# Editing a nanobody against a DUF5329 family protein

The target is a DUF5329 family protein from a Gammaproteobacteria bacterium.

Target sequence: MIPKLLFVLLLGISTPAYASNQLDLQIQQLLNLVSESNCSFVRNGKTHSSRESVKHINRKYAHYEKDIDSIDSFIELTATKSLFTGKQYLVHCDDQVMPSAEWMHRKVTELGRQS

Starting nanobody, numbered sequentially along the chain: EVQLVESGGGLVQPGGSLRLSCAASGRTSSMLAMAWFRQAPGQEREFVAGIDFIVDSTLYADSVRGRFTNSRDNSKNTLYLQMNSLRAEDTAVYYCAALVYPPGGRGILASRYQYWGQGTLVTVSS

Modelled complex:
């Protein structure tokens, strides 16, 4: 039988560094989906390409990195709404329009099913 | 801490121009945005114009769009408001404000700003 002490040691080794790596992987997977989407992204009534939107999200990510501890907080701080107006960002794919945060949460759910 | 000092207010005729300056000092690297607010007597502070430093974008209140230009000098940590085609309704005390924490709501709300200057009076009168 494996002793209780070995289980405790394994848990202690994997704490903050492991959690950070998982979040980083999730964020990069989500950004790749944005980059590959061929969708348009709308901020304050102005339309942007997926490539411009990845740049915008990365600028916010670099600034808010210390405040981001989950995929939910990543989406909230980098891709949900304008700082001044609070106006939600939108994604236009084909003939569908939805809030950017909703689109990204759907992609996170899809990534969880595929893994 | 961030310190903000406004200058450039004064008396001007309708149709005239003024340029306001706001010099920021202290821990300026912590600022997410800077904005101009104004307050007429008996009214709350209203957002006029702001610059989001993260994405280098500017927002104007509808009442000043096309007449006011917000800009900054990164080397001097100075925010400028060029006010053209001034009207009587532009009369107010103008405040510079700095945002250092992500707002829980909208960044046009004065209650979200942590640092403020003392204000500079702009009077538009014939």
């Amino acid at each position: 039988m494996i002793p209780k002490l070995l289980f405790v040691l394994l848990l202690g080794i994997s704490t903050p560094a492991y959690a950070s790596n998982q979040l980083d992987l999730q964020i990069q997977q989500l950004l790749n989906l944005v980059s590959e989407s061929n969708c348009s992204f709308v901020r304050n009534g102005k339309t942007h390409s997926s490539r411009e939107s990845v740049k915008h999200i990365n600028r916010k990510y670099a600034h808010y990195e210390k405040d981001i501890d989950s995929i939910d907080s990543f989406i909230e701080l980098t891709a949900t709404k304008s700082l001044f107006t609070g106006k939600q960002y939108l994604v236009h794919c084909d003939d569908q329009v939805m809030p950017s945060a909703e689109w990204m949460h759907r992609k996170v759910t899809e990534l969880g099913r595929q893994s | 801490e961030v310190q903000l000092v406004e200058s450039g207010g004064g008396l001007v005729q309708p149709g005239g121009s003024l340029r306001l300056s706001c010099a920021a000092s202290g821990r300026t690297s912590s600022m997410l945005a800077m904005a101009w607010f104004r307050q007429a007597p008996g009214q709350e502070r209203e957002f006029v114009a702001g610059i989001d430093f993260i994405v280098d974008s500017t927002l104007y209140a509808d009442s000043v769009r096309g007449r006011f230009t917000n800009s900054r000098d990164n080397s001097k940590n100075t925010l400028y408001l060029q006010m053209n085609s001034l009207r009587a309704e532009d009369t107010a005390v103008y405040y510079c404000a700095a945002l250092v924490y992500p707002p829980g709501g909208r960044g046009i709300l004065a209650s979200r700003y942590q640092y403020w200057g003392q204000g500079t009076l702009v009077t538009v009168s014939s």

All structures and outcomes here are computed predictions, not measurements.

## Design 1: P103E

For P103E, the predicted outcome is a gain of affinity. The starting nanobody has no reliable placement on the target, whereas the variant settles with Glu103, in CDR3, grazing target Leu77. So faint a contact hardly explains the gain. This design becomes the reference, the best so far and the basis for further edits.

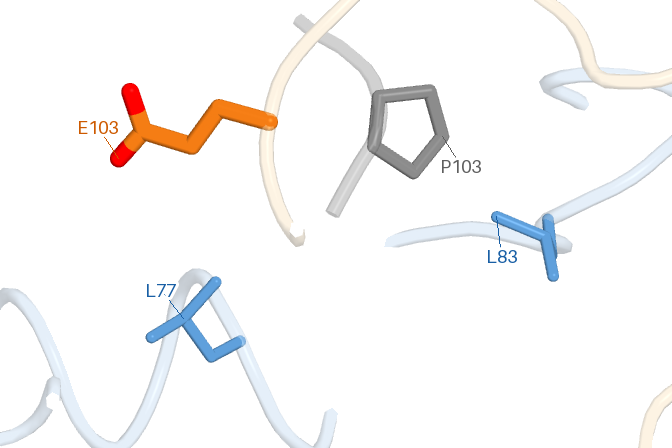
P103E near target Leu77 and Leu83, with the old side chain gray, the new one orange and target residues blue. Here and below, any dashes link polar atoms that lie close in one sampled model; the discussion ignores those that don't recur across predictions.

## Design 2: I54R and P102M

I54R with P102M versus the reference: predicted binding strongly favors the reference. There, Ile54 in CDR2 lies against target Arg59, Lys60 and His63, and Pro102 in CDR3 against target Tyr64. The variant cannot be placed reliably. Arginine may be repelled by this basic patch, though methionine could also be responsible.

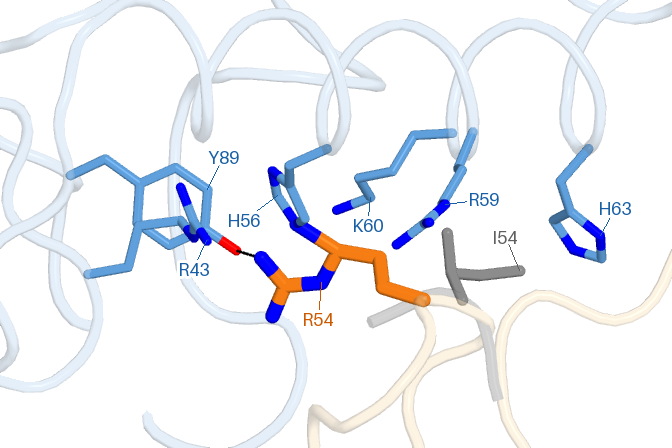
I54R near target His56, Arg59, Lys60 and His63.

## Design 3: A33P and Y113M

In the A33P, Y113M variant, the modelled interaction is greatly weakened. Ala33 in CDR1 meets target Phe84, which Tyr113 in CDR3 only brushes. No clear binding mode survives the edits, perhaps because proline distorts the backbone beside that ring.

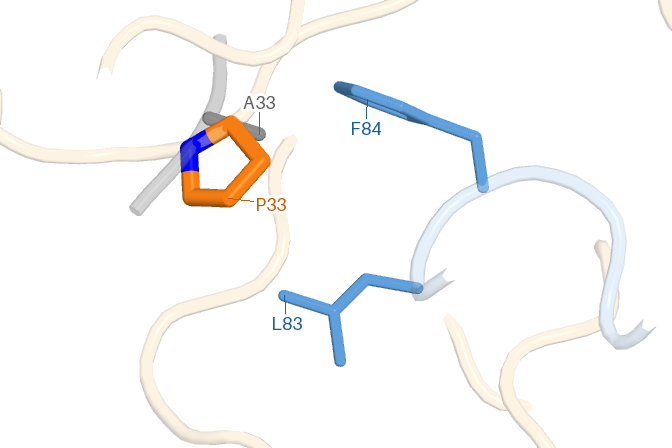
A33P beside target Leu83 and Phe84.

## Design 4: I54T and D56G

For I54T with D56G, the prediction is a large gain of affinity. In CDR2, Thr54 still meets target Lys60 and His63, adds Tyr64 and makes a backbone hydrogen bond to Arg59. Gly56 grazes target Arg59, where Asp56 had no lasting contact. Binder Phe53 gains a backbone hydrogen bond to target His63, while binder Leu32 loses contact with that histidine.

A smaller, polar threonine and a flexible glycine may let the loop fit the target helix better. Both are carried into the new reference.

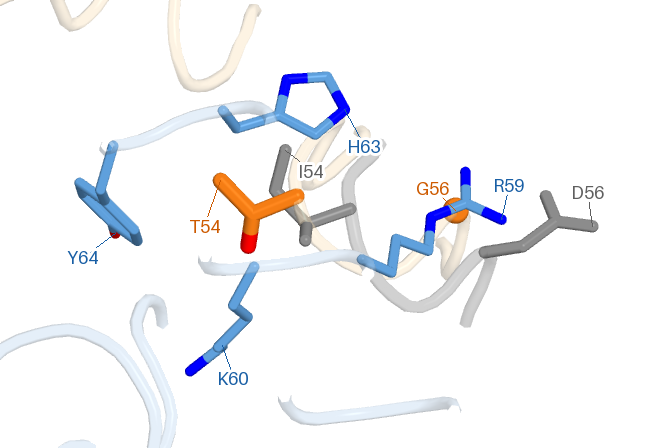
I54T and D56G with target Arg59, Lys60, His63 and Tyr64.

## Design 5: T54I and Q114D

T54I with Q114D versus the reference: the reference has a large predicted advantage. Ile54 rests on the same helix, but the backbone hydrogen bonds to target Arg59 and His63 disappear, as does binder Val55's contact with target Lys60. Position 114 in CDR3 has no stable contact either way, making isoleucine the likelier cause.

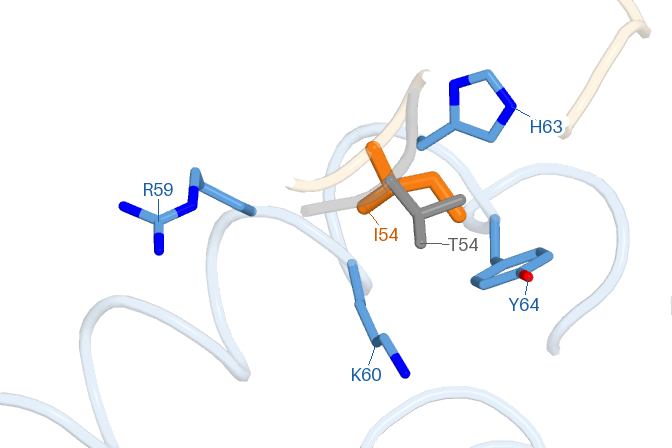
T54I facing target Arg59, Lys60, His63 and Tyr64.

## Design 6: L59H and Y113H

With L59H and Y113H, the computed interaction is much weaker. Binder Leu59 in CDR2 sits against target Phe84, and binder Tyr113 touches it lightly. The variant finds no dependable position, possibly because polar histidines make poorer surroundings for a hydrophobic ring.

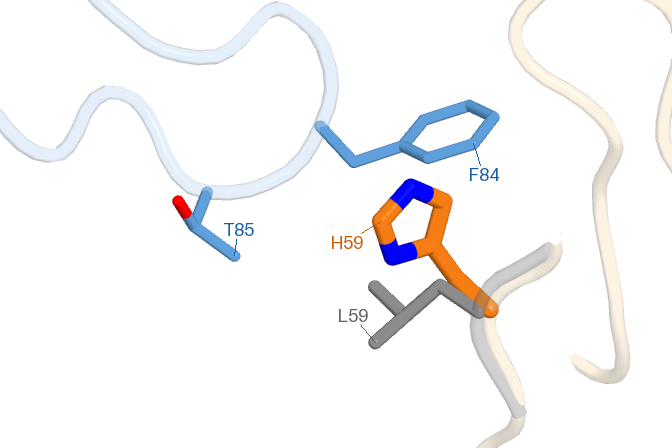
L59H overlaid on the reference pose, near target Phe84 and Thr85.

## Design 7: F53A and I108Y

For F53A with I108Y, a large loss of affinity is predicted, and the docking becomes uncertain. In the reference, binder Phe53 hydrogen-bonds to target His63, while Ile108 in CDR3 both presses on target Phe84 and pairs with it backbone to backbone. Alanine may leave CDR2 unsupported, or tyrosine may crowd that pairing.

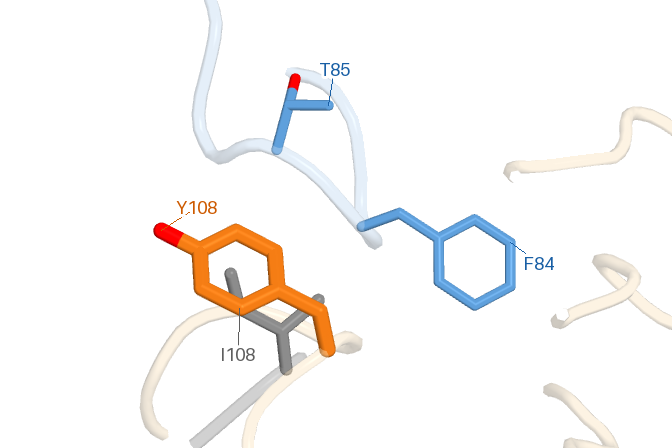
I108Y beside target Phe84 and Thr85.

## Design 8: G50M

G50M versus the reference: modelled binding is far better in the reference. Gly50 in CDR2 just reaches target Phe84, and methionine alone leaves no convincing complex. Glycine probably matters for the room it leaves for the ring.

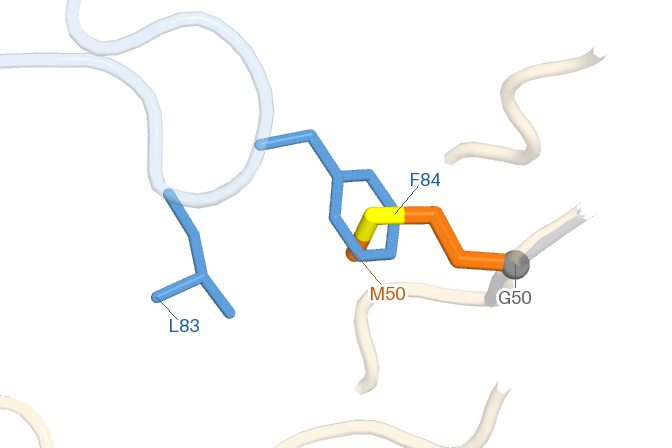
G50M overlaid on the reference pose, near target Leu83 and Phe84.

## Design 9: T54I and L99G

In the T54I, L99G variant, the predicted interaction weakens sharply, with no settled placement. The edits replace the threonine bonded to target Arg59 and remove the CDR3 leucine side chain that meets target Leu83. Either loss could matter.

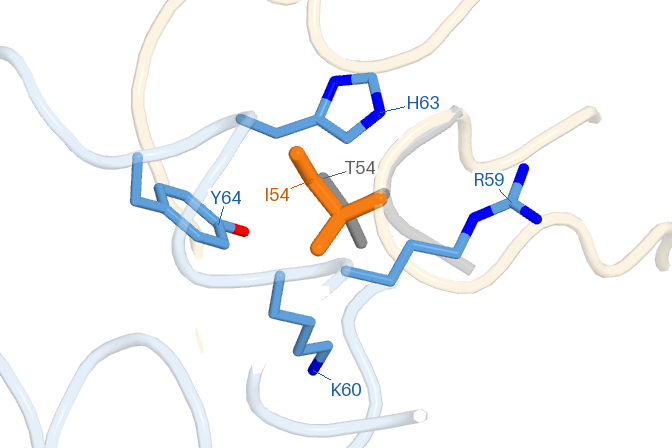
T54I overlaid on the reference pose, facing target Arg59, Lys60, His63 and Tyr64.

## Design 10: T54L

For T54L, the expected outcome is a large loss of affinity. Leu54 keeps contact with target Lys60, His63 and Tyr64, but the hydrogen bonds from binder positions 53 and 54 vanish. Binder Leu32 returns to target His63, and binder Pro102 leaves target Asp67.

This single edit isolates position 54. A larger hydrophobic side chain appears to shift the loop, showing how side chains can govern backbone bonds.

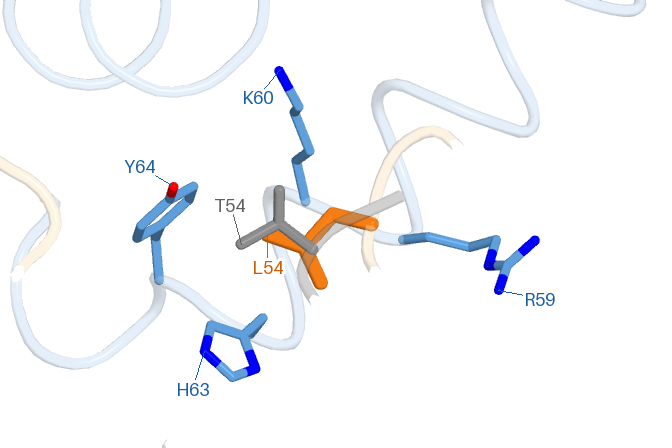
T54L against target Arg59, Lys60, His63 and Tyr64.

## Design 11: D52V and F53S

D52V with F53S versus the reference: the prediction heavily favors the reference. Asp52 in CDR2 lies against target Leu83 and Phe84, while its neighbor Phe53 bonds to target His63. The variant has no trustworthy placement, perhaps because this pair bridges the target's loop and helix.

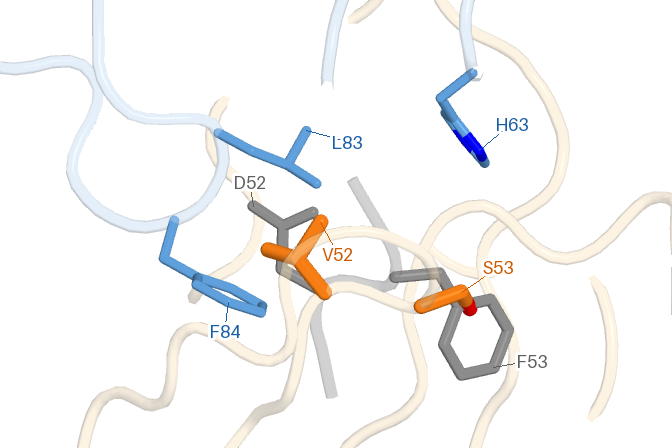
D52V and F53S with target His63, Leu83 and Phe84.

## Design 12: G50W and G105M

With G50W and G105M, the modelled interaction is far weaker and loses its defined geometry. Binder Gly50 skims target Phe84, and Gly105 in CDR3 skims target Leu83. Tryptophan likely overfills position 50, as methionine seems to, but the effect of G105M cannot be separated.

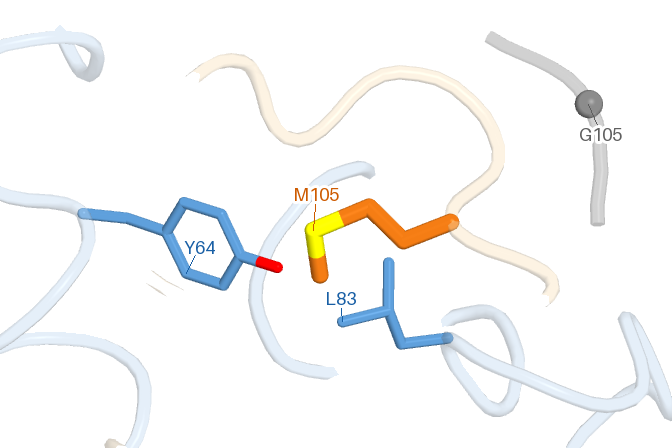
G105M overlaid on the reference pose, near target Tyr64 and Leu83.

## Design 13: G107W

For G107W, predicted affinity falls steeply. Gly107 in CDR3 hydrogen-bonds, main chain to main chain, with target Leu83 and Phe84. With tryptophan no reliable complex forms, suggesting that this close approach needs glycine's small size or backbone freedom.

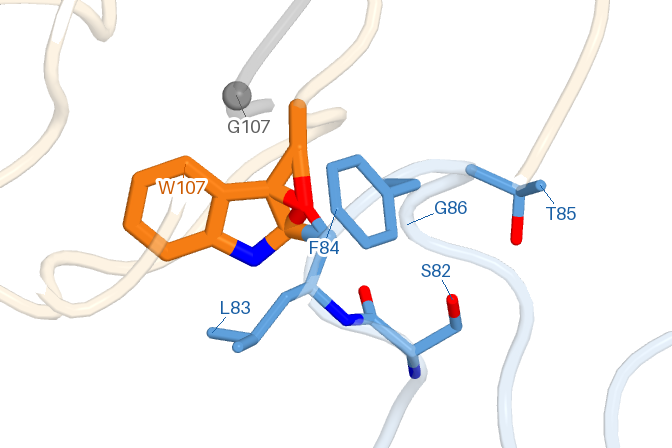
G107W along the target loop from Ser82 to Gly86.

## Design 14: A33I and F53N

A33I with F53N versus the reference: the reference is far ahead in computed binding. Binder Ala33 meets target Phe84 and binder Phe53 bonds to target His63, but the variant's position is unresolved. Isoleucine may be too bulky, or CDR2 may need its aromatic side chain.

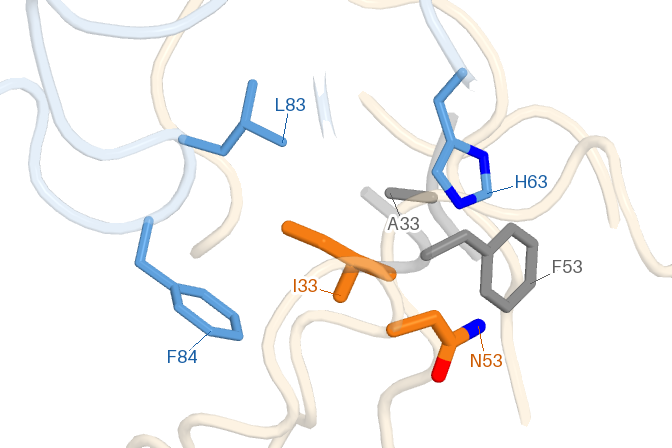
A33I and F53N with target His63, Leu83 and Phe84.

## Design 15: P102S and R112I

In the P102S, R112I variant, the predicted interaction is severely weakened. In CDR3, Pro102 rests on target Tyr64 and Asp67, and Arg112 brushes target Leu83. The variant docks inconclusively, plausibly because serine lacks proline's rigidity and nonpolar surface, though R112I may contribute.

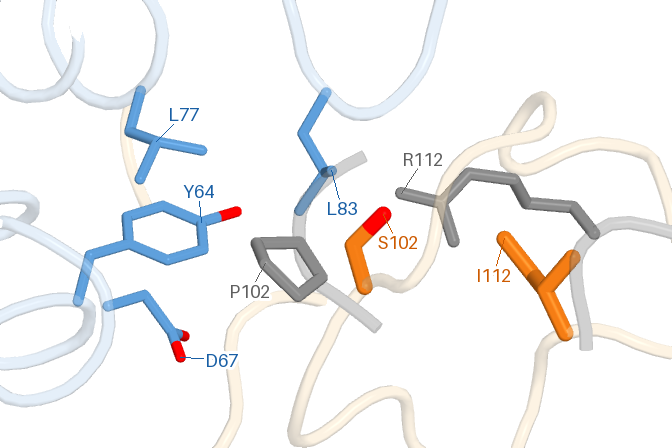
P102S and R112I with target Tyr64, Asp67, Leu77 and Leu83.

## Design 16: S29Y and D52Q

For S29Y with D52Q, the computed outcome is a large loss of affinity, without a clear binding mode. Ser29 in CDR1 has no persistent contact, whereas binder Asp52 sits against target Leu83 and Phe84. The longer glutamine is therefore the stronger suspect.

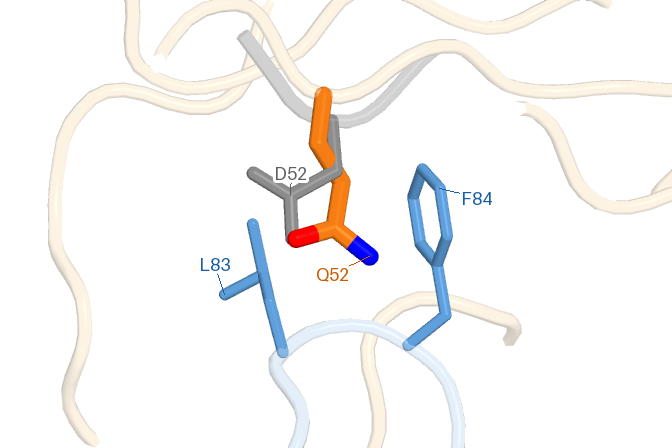
D52Q overlaid on the reference pose, beside target Leu83 and Phe84.

## Design 17: Y101K and R106P

Y101K with R106P versus the reference: the predicted advantage goes to the variant. In CDR3, Pro106 keeps arginine's contact with target Thr85 and adds Gly86, while position 101 has no stable contact before or after. Proline may steady the loop next to binder Gly107, although neither edit is tested alone. Both join the reference.

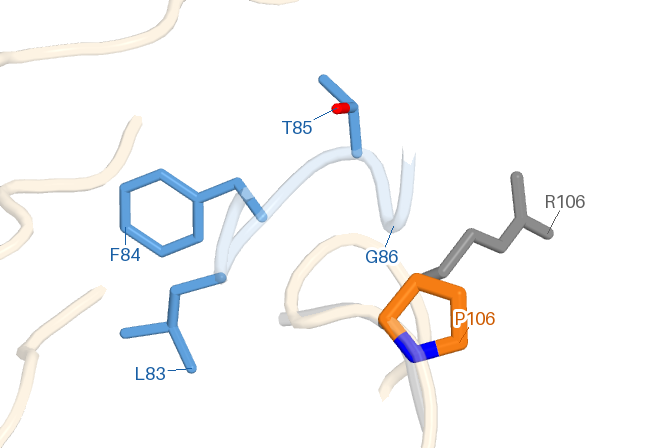
R106P beside target Leu83, Phe84, Thr85 and Gly86.

## Design 18: D52Y

In the D52Y variant, the modelled interaction is much weakened. Binder Asp52 fits against target Leu83 and Phe84, but tyrosine leaves the nanobody without a secure placement. Variants carrying valine or glutamine also fare poorly, so aspartate's shape or charge may matter as well as its size.

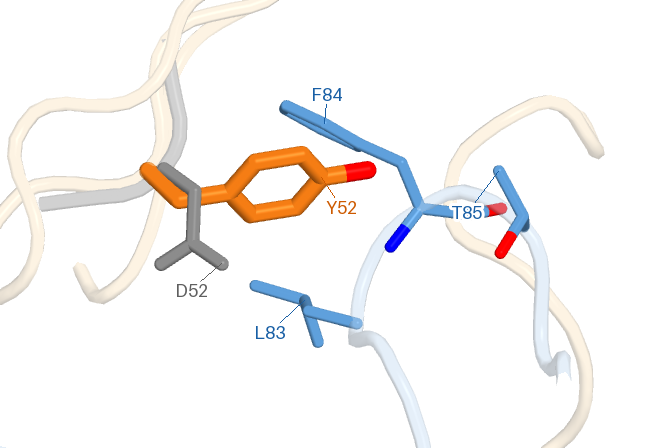
D52Y overlaid on the reference pose, near target Leu83, Phe84 and Thr85.

## What this target wants from a binder

The best overall is design 17, carrying I54T, D56G, Y101K, P103E and R106P. It is predicted to bind far better than the start, with a confidently modelled interface.

Final sequence: EVQLVESGGGLVQPGGSLRLSCAASGRTSSMLAMAWFRQAPGQEREFVAGIDFTVGSTLYADSVRGRFTNSRDNSKNTLYLQMNSLRAEDTAVYYCAALVKPEGGPGILASRYQYWGQGTLVTVSS

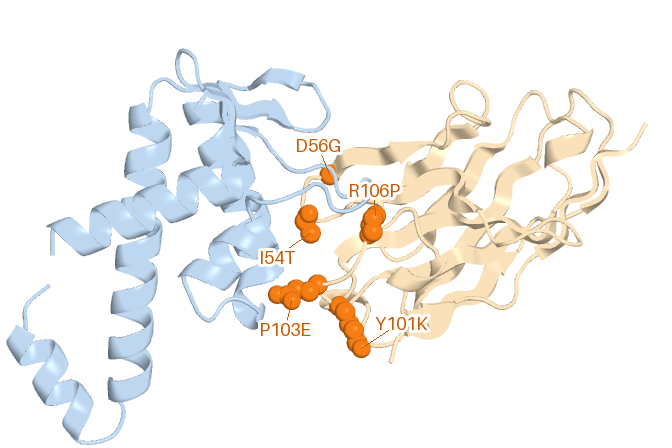
The final complex, with the target pale blue, the binder pale orange and side chains that differ from the start as orange spheres.

At the target's Leu83–Gly86 loop, the predictions favor a snug, largely nonpolar pocket. Binder Ala33, framework Phe47, Leu59 and Ile108 surround target Phe84, binder Leu99 meets target Leu83, and binder Asp52 touches both. Binder Gly107 and Ile108 pair with the loop's backbone, with Pro106 alongside. Single edits support keeping glycine at 50 and 107 and aspartate at 52.

At the target helix around Arg59 and His63, they favor backbone hydrogen bonds involving binder Phe53, Thr54 and Val55, with a small, polar threonine at 54. Binder Leu32 and Pro102 cover target Tyr64, and binder Pro102 and Glu103 reach target Leu77.

The predictions argue against bulk at binder positions 50, 52 and 107, and against larger side chains at 54. Replacing Ala33, Phe53 or Pro102, or altering the pocket's hydrophobic lining, also looks unfavorable, though that evidence comes only from paired edits.